# Shaping a minibinder against a bacterial URO-D domain protein

Our starting design is a 65-residue minibinder that lays a strand alongside a strand of its target, with a helix resting on either side. The target is a bacterial protein containing a uroporphyrinogen decarboxylase (URO-D) domain. Every structure and binding effect we discuss comes from computation, not experiment.

Target sequence: MGFKTSLMISPEDTREFILPGHKLMAEISHDAGRPYLLHSCGQLELIMDDLIDDIGIDARHSFEDNIEDVVTAHKKYGHRVAHLGGIDMDFICRATESEIRERVRYTLGECMPSGGYCLGTGNSVANYIPLDNYLVMLDEGRKFSL

Starting design: MSWFDRLFARLRRSDGDEIVEVPGLLFLVFRRDGQTVVFVLPVDEDDEEGRAQFRAAVERLRRRS

Computed backbone of the complex, before any changes:
């Protein structure tokens, strides 16, 4: 189970008004033997300890390069939560093949040794996705060796 | 043991490439030289075209092996 959150209010207001609902949903998911995944397009740094320790999220999905780098987040939190995605969709749309391959090697090289990382785009996959560029990402990922 | 711990344990035990479908997400597993790389593709549960496009992309990659 997952949800989408944007941190548009203070951390204190988020803790008071938003997080209790997520805690209940996470408890329901865990009681059913299922993970609770957070899909977020915001800067969550100020509440990450609450999300992991109090709410009990199992994974975090979506990383926009203009907000937070998945490599940085995984170094900081990857031993406590899984990270999914982290390759910005806008980057995939605009980059050359060699730029995509370099980004994939960098991201996997930094995130894969500790485990708990799944490579992918940070947000939305739509019918207009540039498939050839997406396949470059998959091709480099499947060839990667530490 | 979390669901992701169980998933990753299962993926480590498998010998071949694998697609794991869950509501809202597809996981694609590639195994090479004793290493496993897992991809995630967020898809809507009702987006059968997106899922078909992803499966076709995976088949294309497998033929390149």
């Amino acid at each position: 189970m997952g949800f989408k959150t944007s941190l548009m209010i203070s951390p204190e207001d988020t803790r008071e008004f938003i997080l209790p609902g997520h805690k209940l949903m996470a408890e329901i998911s865990h009681d059913a033997g299922r993970p609770y995944l957070l899909h977020s397009c915001g800067q969550l740094e100020l509440i990450m300890d609450d999300l992991i320790d109090d709410i009990g999220i199992d994974a975090r999905h979506s990383f926009e390069d203009n907000i937070e780098d998945v490599v940085t987040a995984h170094k900081k939190y990857g031993h406590r939560v899984a990270h999914l995605g982290g390759i910005d969709m806008d980057f995939i749309c605009r980059a050359t093949e060699s730029e995509i391959r370099e980004r994939v090697r960098y991201t996997l090289g930094e995130c894969m040794p500790s485990g708990g990382y799944c490579l992918g785009t940070g947000n939305s996959v739509a019918n207009y996705i540039p498939l050839d560029n997406y396949l470059v990402m998959l091709d480099e990922g499947r060839k990667f060796s530490l | 043991m979390s669901w992701f711990d169980r998933l990753f344990a299962r993926l480590r035990r498998s010998d071949g490439d694998e697609i794991v479908e869950v509501p809202g997400l597809l996981f694609l597993v590639f195994r090479r030289d004793g290493q496993t790389v897992v991809f995630v593709l967020p898809v809507d549960e009702d987006d059968e075209e997106g899922r078909a496009q992803f499966r076709a992309a995976v088949e294309r990659l497998r033929r390149r092996s």

In the middle of the interface, binder V38 and V40 make backbone hydrogen bonds with target L119. On the binder's first helix, W3 and F4 lean on a largely hydrophobic patch around target P35. Its second helix meets the target helix bearing D132, L135 and L138, while binder R32 and Q35 hold the target's C-terminal tail.

In each round, we make one or two substitutions in the best design so far and compare the result with it.

## Round 1: S2→Q and L61→N

Binder S2, near the N-terminus, only grazes target D58, while L61, in the second helix, packs against target L138, D139 and R142. With both replaced, predicted binding is essentially unchanged, and we keep the starting design.

Q2 finds no steady partner, and N61 retains only L138. At this stage, the leucine's wider contacts seem to add little.

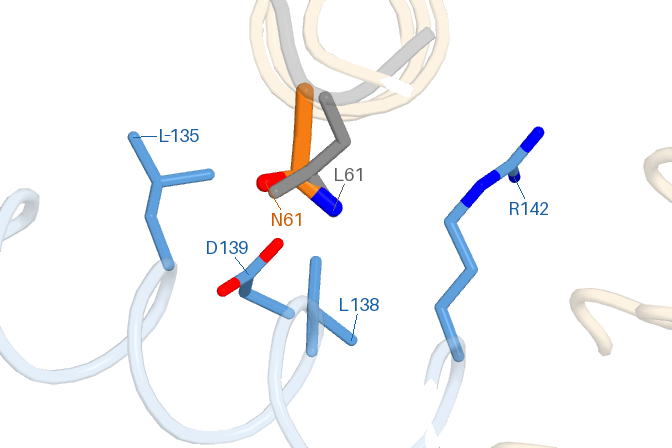
Binder L61→N beside target L135, L138, D139 and R142, with the old side chain in gray, the new one in orange and target residues in blue. The close-ups each come from a single predicted structure, whose polar contacts are dashed; the text goes by what most predictions agree on, which may be fewer bonds.

## Round 2: F39→Y and L61→I

Binder F39, on the pairing strand, lies against target L119, L138 and G141, and L61 again starts against L138, D139 and R142. The model rates this pair about as likely to bind as the start, so neither is kept.

Y39 gains a hydrogen bond to target Y134 and packing with M137, but I61 loses steady contact. Gain and loss may cancel, or both may be minor.

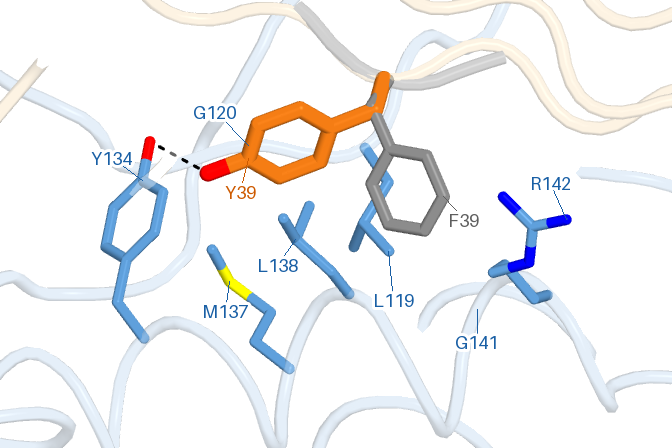
Binder F39→Y among target L119, Y134, M137, L138 and G141.

## Round 3: F8→K and P42→F

Binder F8, in the first helix, rests on target G116 and C118, and P42, on the pairing strand, rests on target H61. The variant performs about the same in silico and is set aside.

K8 has no lasting contact. F42 adds packing on target L84 and backbone hydrogen bonds with S124 and V125, possible partly because proline's missing amide hydrogen is restored. The extra contacts bring the pair no net benefit.

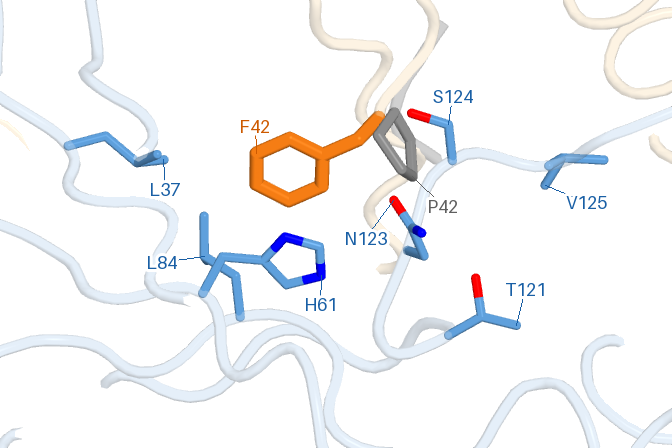
Binder P42→F near target H61, L84, S124 and V125.

## Round 4: L25→I

Binder L25, on the second strand, just brushes target L37 and L84. Swapping it for its isomer is expected neither to help nor to hurt, and the leucine stays.

I25 settles against target L37, while binder V37 loses touch with target G141. Either hydrophobic shape appears to serve here.

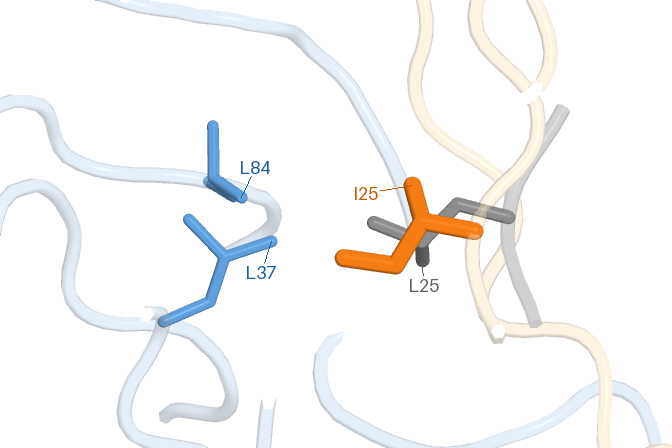
Binder L25→I next to target L37 and L84.

## Round 5: R60→W

Binder R60, in the second helix, forms a salt bridge with target D132 and packs on L135. With tryptophan there, predicted binding holds roughly level, and we retain the arginine.

W60 keeps L135 but cannot make the salt bridge. In this design, the charge pair may be worth little, or the broad ring may make up for it.

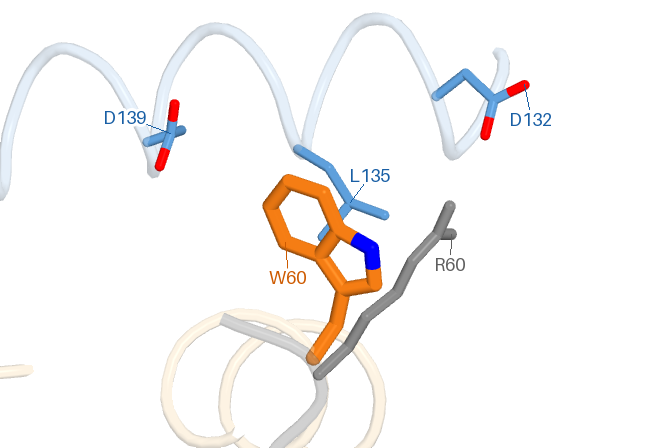
Binder R60→W by target D132, L135 and D139.

## Round 6: R64→L and S65→H

At the binder's C-terminus, R64 makes glancing contact with target D139 and R142, and S65 hydrogen-bonds to R142. The double substitution is predicted to bind much more tightly, and it becomes the best design so far.

L64 makes a backbone hydrogen bond to target R142, which H65 hardly touches, and binder L28 now reaches target L138. Removing a positive charge near target R142 and K143 may relieve repulsion, though we cannot divide the credit between the substitutions.

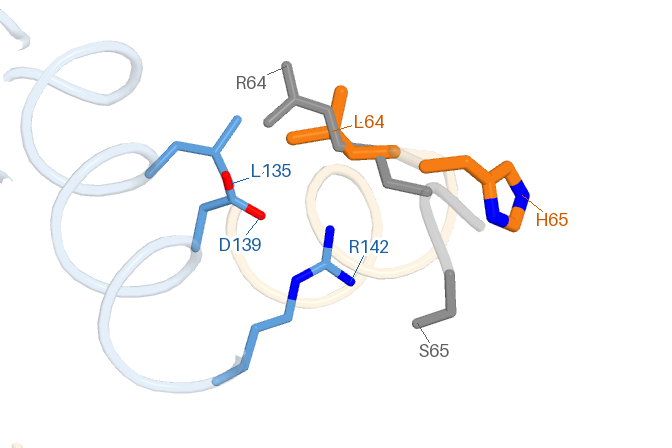
Binder R64→L and S65→H alongside target L135, D139 and R142.

## Round 7: L41→I and L64→D

Binder L41, on the pairing strand, packs on target V125, and the newly installed L64 bonds to target R142 through its backbone. This variant underperforms badly in silico, and we drop it.

I41 shifts to target Y134, and D64 has no steady partner. Binder R32 and L61 also lose hydrogen bonds around target R142. An aspartate near target D139 could unsettle this region, but the branched isoleucine may share the blame.

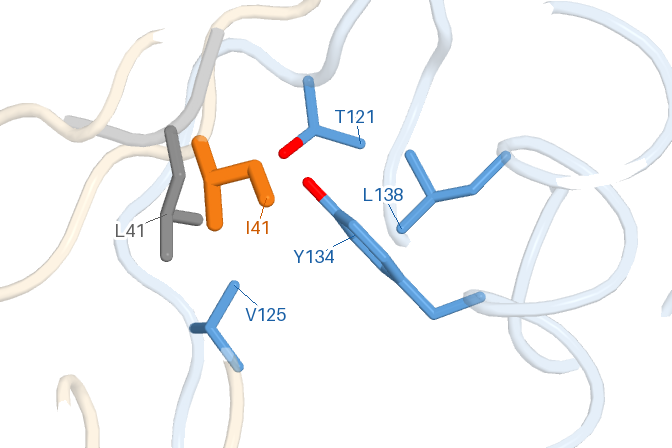
Binder L41→I among target T121, V125, Y134 and L138.

## Round 8: W3→L and D47→F

Binder W3, in the first helix, sits on target P35, while D47, in the loop after the pairing strand, skims target S124. By the model, the result is far less likely to bind, so both substitutions are discarded.

L3 touches target R34 and P35, and F47 packs on A126 and N127. Elsewhere, binder R32 loses hydrogen bonds to target F144 and S145. The local contacts do not explain so large a drop.

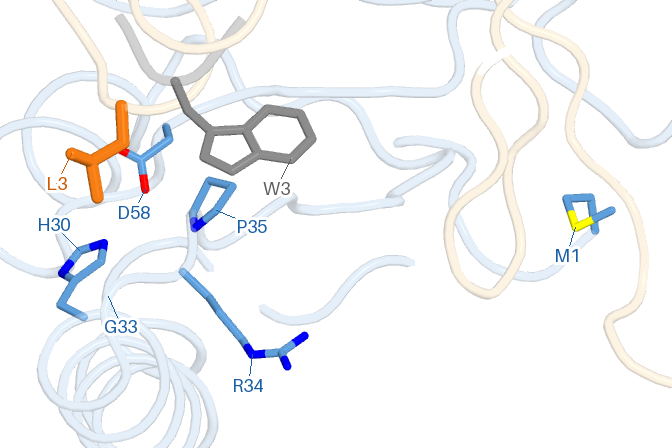
Binder W3→L near target H30, R34, P35 and D58.

## Round 9: Q53→R and A56→E

Both positions lie in the binder's second helix. Q53 lightly touches the target loop from V125 to I129, and A56 has no steady contact. Predicted binding is improved, and we carry both substitutions forward.

R53 lies along target V125, A126, N127 and L131, hydrogen-bonding to the backbone of A126 and I129. E56 and neighboring binder A57 also pack on L131. Longer side chains plausibly close a gap here, their carbon stems covering the target's leucine.

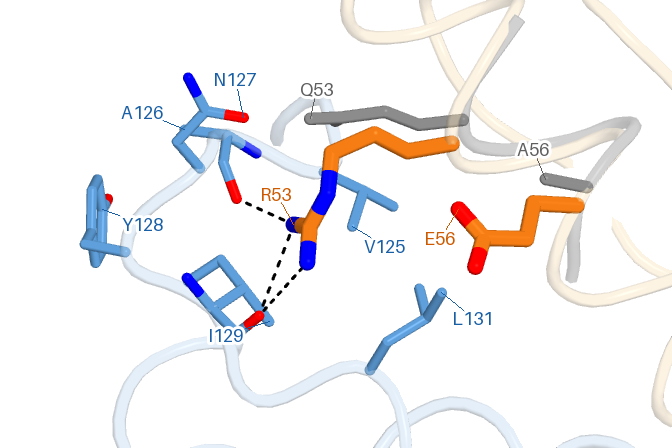
Binder Q53→R and A56→E against target V125, A126, N127, I129 and L131.

## Round 10: S2→K and L61→R

Binder S2 now grazes target A82 and G116. L61 nestles among target L135, L138, D139 and R142, with a backbone hydrogen bond to R142. Introducing these positive charges is expected to hurt severely, and they are not kept.

The model cannot place this binder with confidence, so we have no new contacts to read. A long arginine crowded against target R142 is one possible cause, but K2 cannot be excluded.

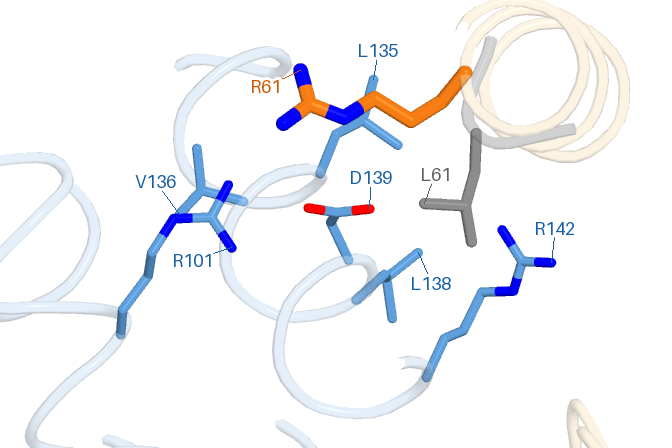
Binder L61→R with target L135, L138, D139 and R142.

## Round 11: F54→R

Binder F54, in the second helix, packs against target Y134. With arginine in its place, the design is predicted to bind far more weakly, and the phenylalanine stays.

R54 makes no steady target contact, and binder R32 loses its hydrogen bond to the backbone of target R142. This single substitution suggests that a hydrophobic ring matters here, both to meet Y134 and perhaps to support the binder's own core.

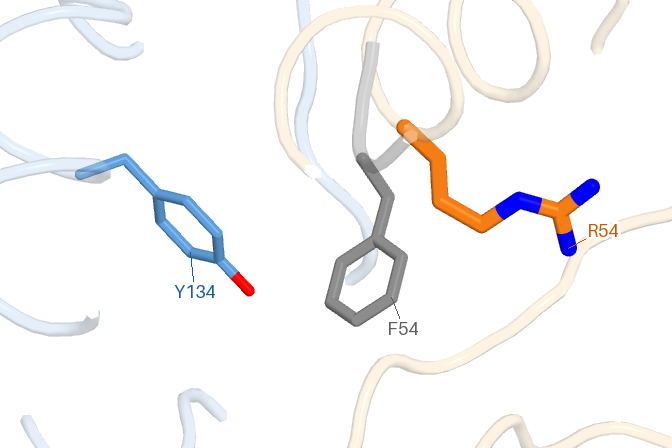
Binder F54→R beside target Y134.

## Round 12: D47→H

In the best design so far, binder loop residue D47 hydrogen-bonds to target S124. Histidine here reduces predicted binding, so we keep the aspartate.

H47 still bonds to S124, but binder P42 loses target G122 and binder A57 loses target L131. The bond alone is apparently not enough; aspartate's small size or charge may help position the surrounding segments.

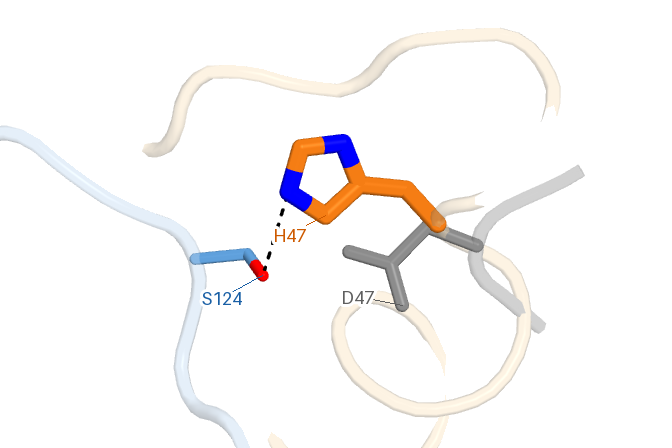
Binder D47→H next to target S124.

## Round 13: L61→F

We return to binder L61, seated among target L135, L138, D139 and R142, and change it alone. The phenylalanine variant is much less likely to bind, according to the model, and is set aside.

F61 keeps most of those partners but loses L135. Binder L64 also loses L135, and binder R53 and A57 stop packing on target L131. The ring may wedge the helices apart, which would fit the earlier tolerance of the smaller asparagine and isoleucine.

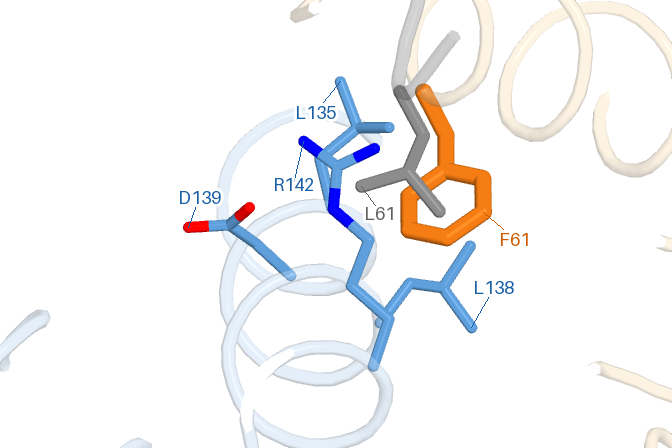
Binder L61→F among target L135, L138, D139 and R142.

## Round 14: Q35→W and R53→K

Binder Q35, on the pairing strand, packs on target M112 and hydrogen-bonds to the backbone of F144 and L146. Binder R53 grips the target loop around A126 and touches L131. The pair underperforms in silico, and neither is adopted.

W35 packs against the target's tail without those hydrogen bonds, and binder R32 loses its bond to target S145. K53 still bonds to the loop but leaves L131. Either the looser tail or the lost packing could be responsible.

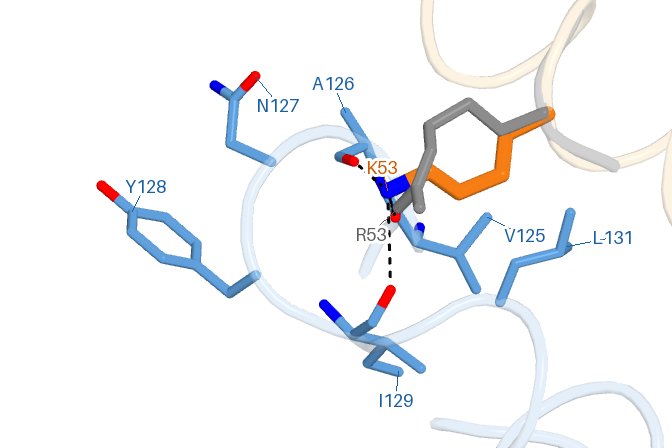
Binder R53→K by target V125, A126, N127, I129 and L131.

## Round 15: F39→S and R53→M

Binder F39 covers target L119, L138 and G141, while R53 supplies both packing and hydrogen bonds along the loop leading to target L131. Predicted binding barely moves, so the best design so far stands.

S39 touches only L119. M53 packs on V125, A126 and L131 without hydrogen bonding. Neither the ring at 39 nor the charge at 53 seems essential, and keeping contact with L131 may matter more.

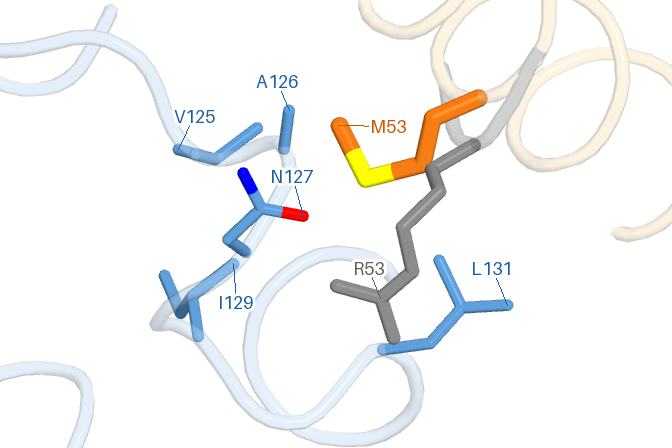
Binder R53→M along target V125, A126, N127, I129 and L131.

## Round 16: F8→V and R60→Y

By now, binder F8 only brushes target C118, while R60 still pairs with target D132 and packs on L135. Together, these substitutions are expected to hurt a great deal, and we drop them.

V8 has no steady contact, Y60 keeps only L135, and binder F4 slips off target L37 and A59. Earlier designs tolerated losing either F8 or the salt bridge, so the cause is uncertain. Valine, a poor helix former, may disturb the first helix.

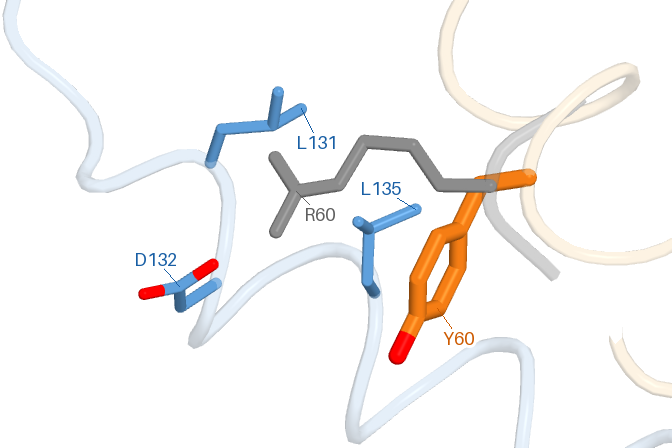
Binder R60→Y near target L131, D132 and L135.

## Round 17: L28→M and E56→D

Binder L28, on the second strand, is at the margin of target L138, and E56 packs on target L131. This variant is predicted to bind more weakly and is not kept.

M28 has no steady partner, and D56 scarcely reaches L131. Aspartate keeps the charge but is shorter and less suited to a helix, so reach may be what counts at 56. The methionine could also contribute.

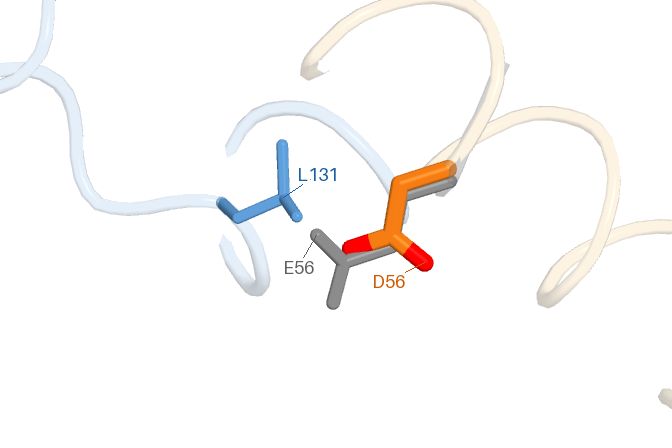
Binder E56→D beside target L131.

## Round 18: R53→L

Now we change only binder R53, which packs from target V125 to L131 and bonds to the backbone of A126 and I129. The leucine variant is about equally likely to bind, by the model, and we stay with arginine.

L53 packs on target I129 and L131 with no hydrogen bonds. As methionine hinted, hydrophobic contact seems able to replace the arginine's polar network.

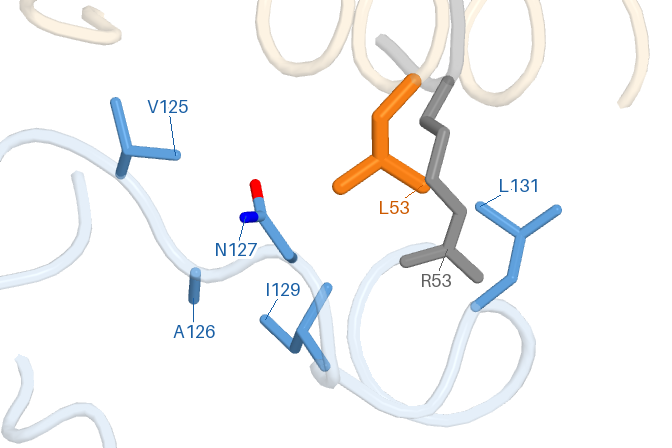
Binder R53→L with target V125, A126, N127, I129 and L131.

## Round 19: W3→R

Binder W3, in the first helix, rests on target P35. With arginine there, the design outperforms the best design so far in silico, and we keep the substitution.

R3 retains P35, reaches target H30 and forms a salt bridge with D58. Binder F4 gains target L84 and C118, and binder L7 meets P35. Arginine probably suits this spot because its stem can cover the proline while its tip meets the acid.

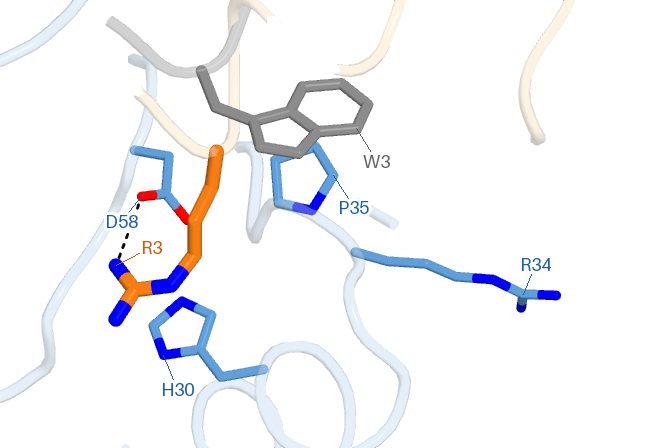
Binder W3→R among target H30, R34, P35 and D58.

## What this target wants

The best design overall carries W3→R, Q53→R, A56→E, R64→L and S65→H. It is predicted to bind much more tightly than the start, with a confidently modelled interface.

Final design: MSRFDRLFARLRRSDGDEIVEVPGLLFLVFRRDGQTVVFVLPVDEDDEEGRARFREAVERLRRLH

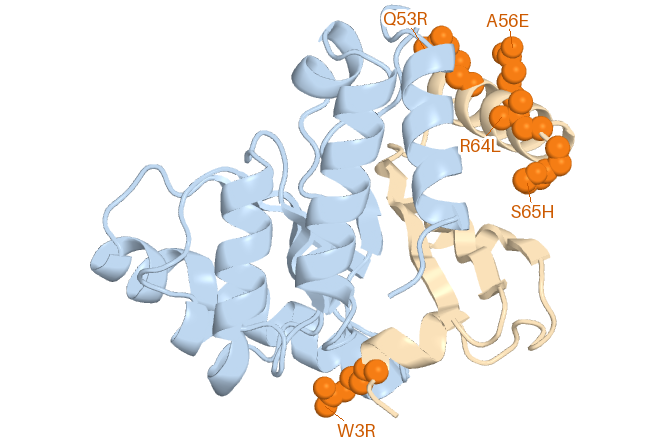
The final complex, with the target in pale blue, the binder in pale orange and side chains that differ from the start as orange spheres.

The favored designs keep a central strand, with binder V38 and V40 paired to target L119, and binder F4 on the hydrophobic patch around target L37 and L84, although those binder positions go untested. They also preserve hydrogen bonds from binder R32 and Q35 to the target's tail, which several weaker-predicted variants partly lose.

Along the binder's second helix, the predictions favor phenylalanine at 54 against target Y134 and leucine at 61 against L135 and L138. They also favor covering target L131, with arginine, leucine or methionine at 53 and, less certainly, glutamate at 56. At the edges, they prefer arginine at binder position 3 near target D58, aspartate at 47 near target S124, and leucine and histidine together at 64 and 65. Binder positions 25 and 39 look more forgiving.

The predictions argue against arginine at 54, a bulky ring at 61 and histidine at 47. Arginine at 61, aspartate at 56 or 64 and tryptophan at 35 are suspect too, though each appears only alongside another substitution.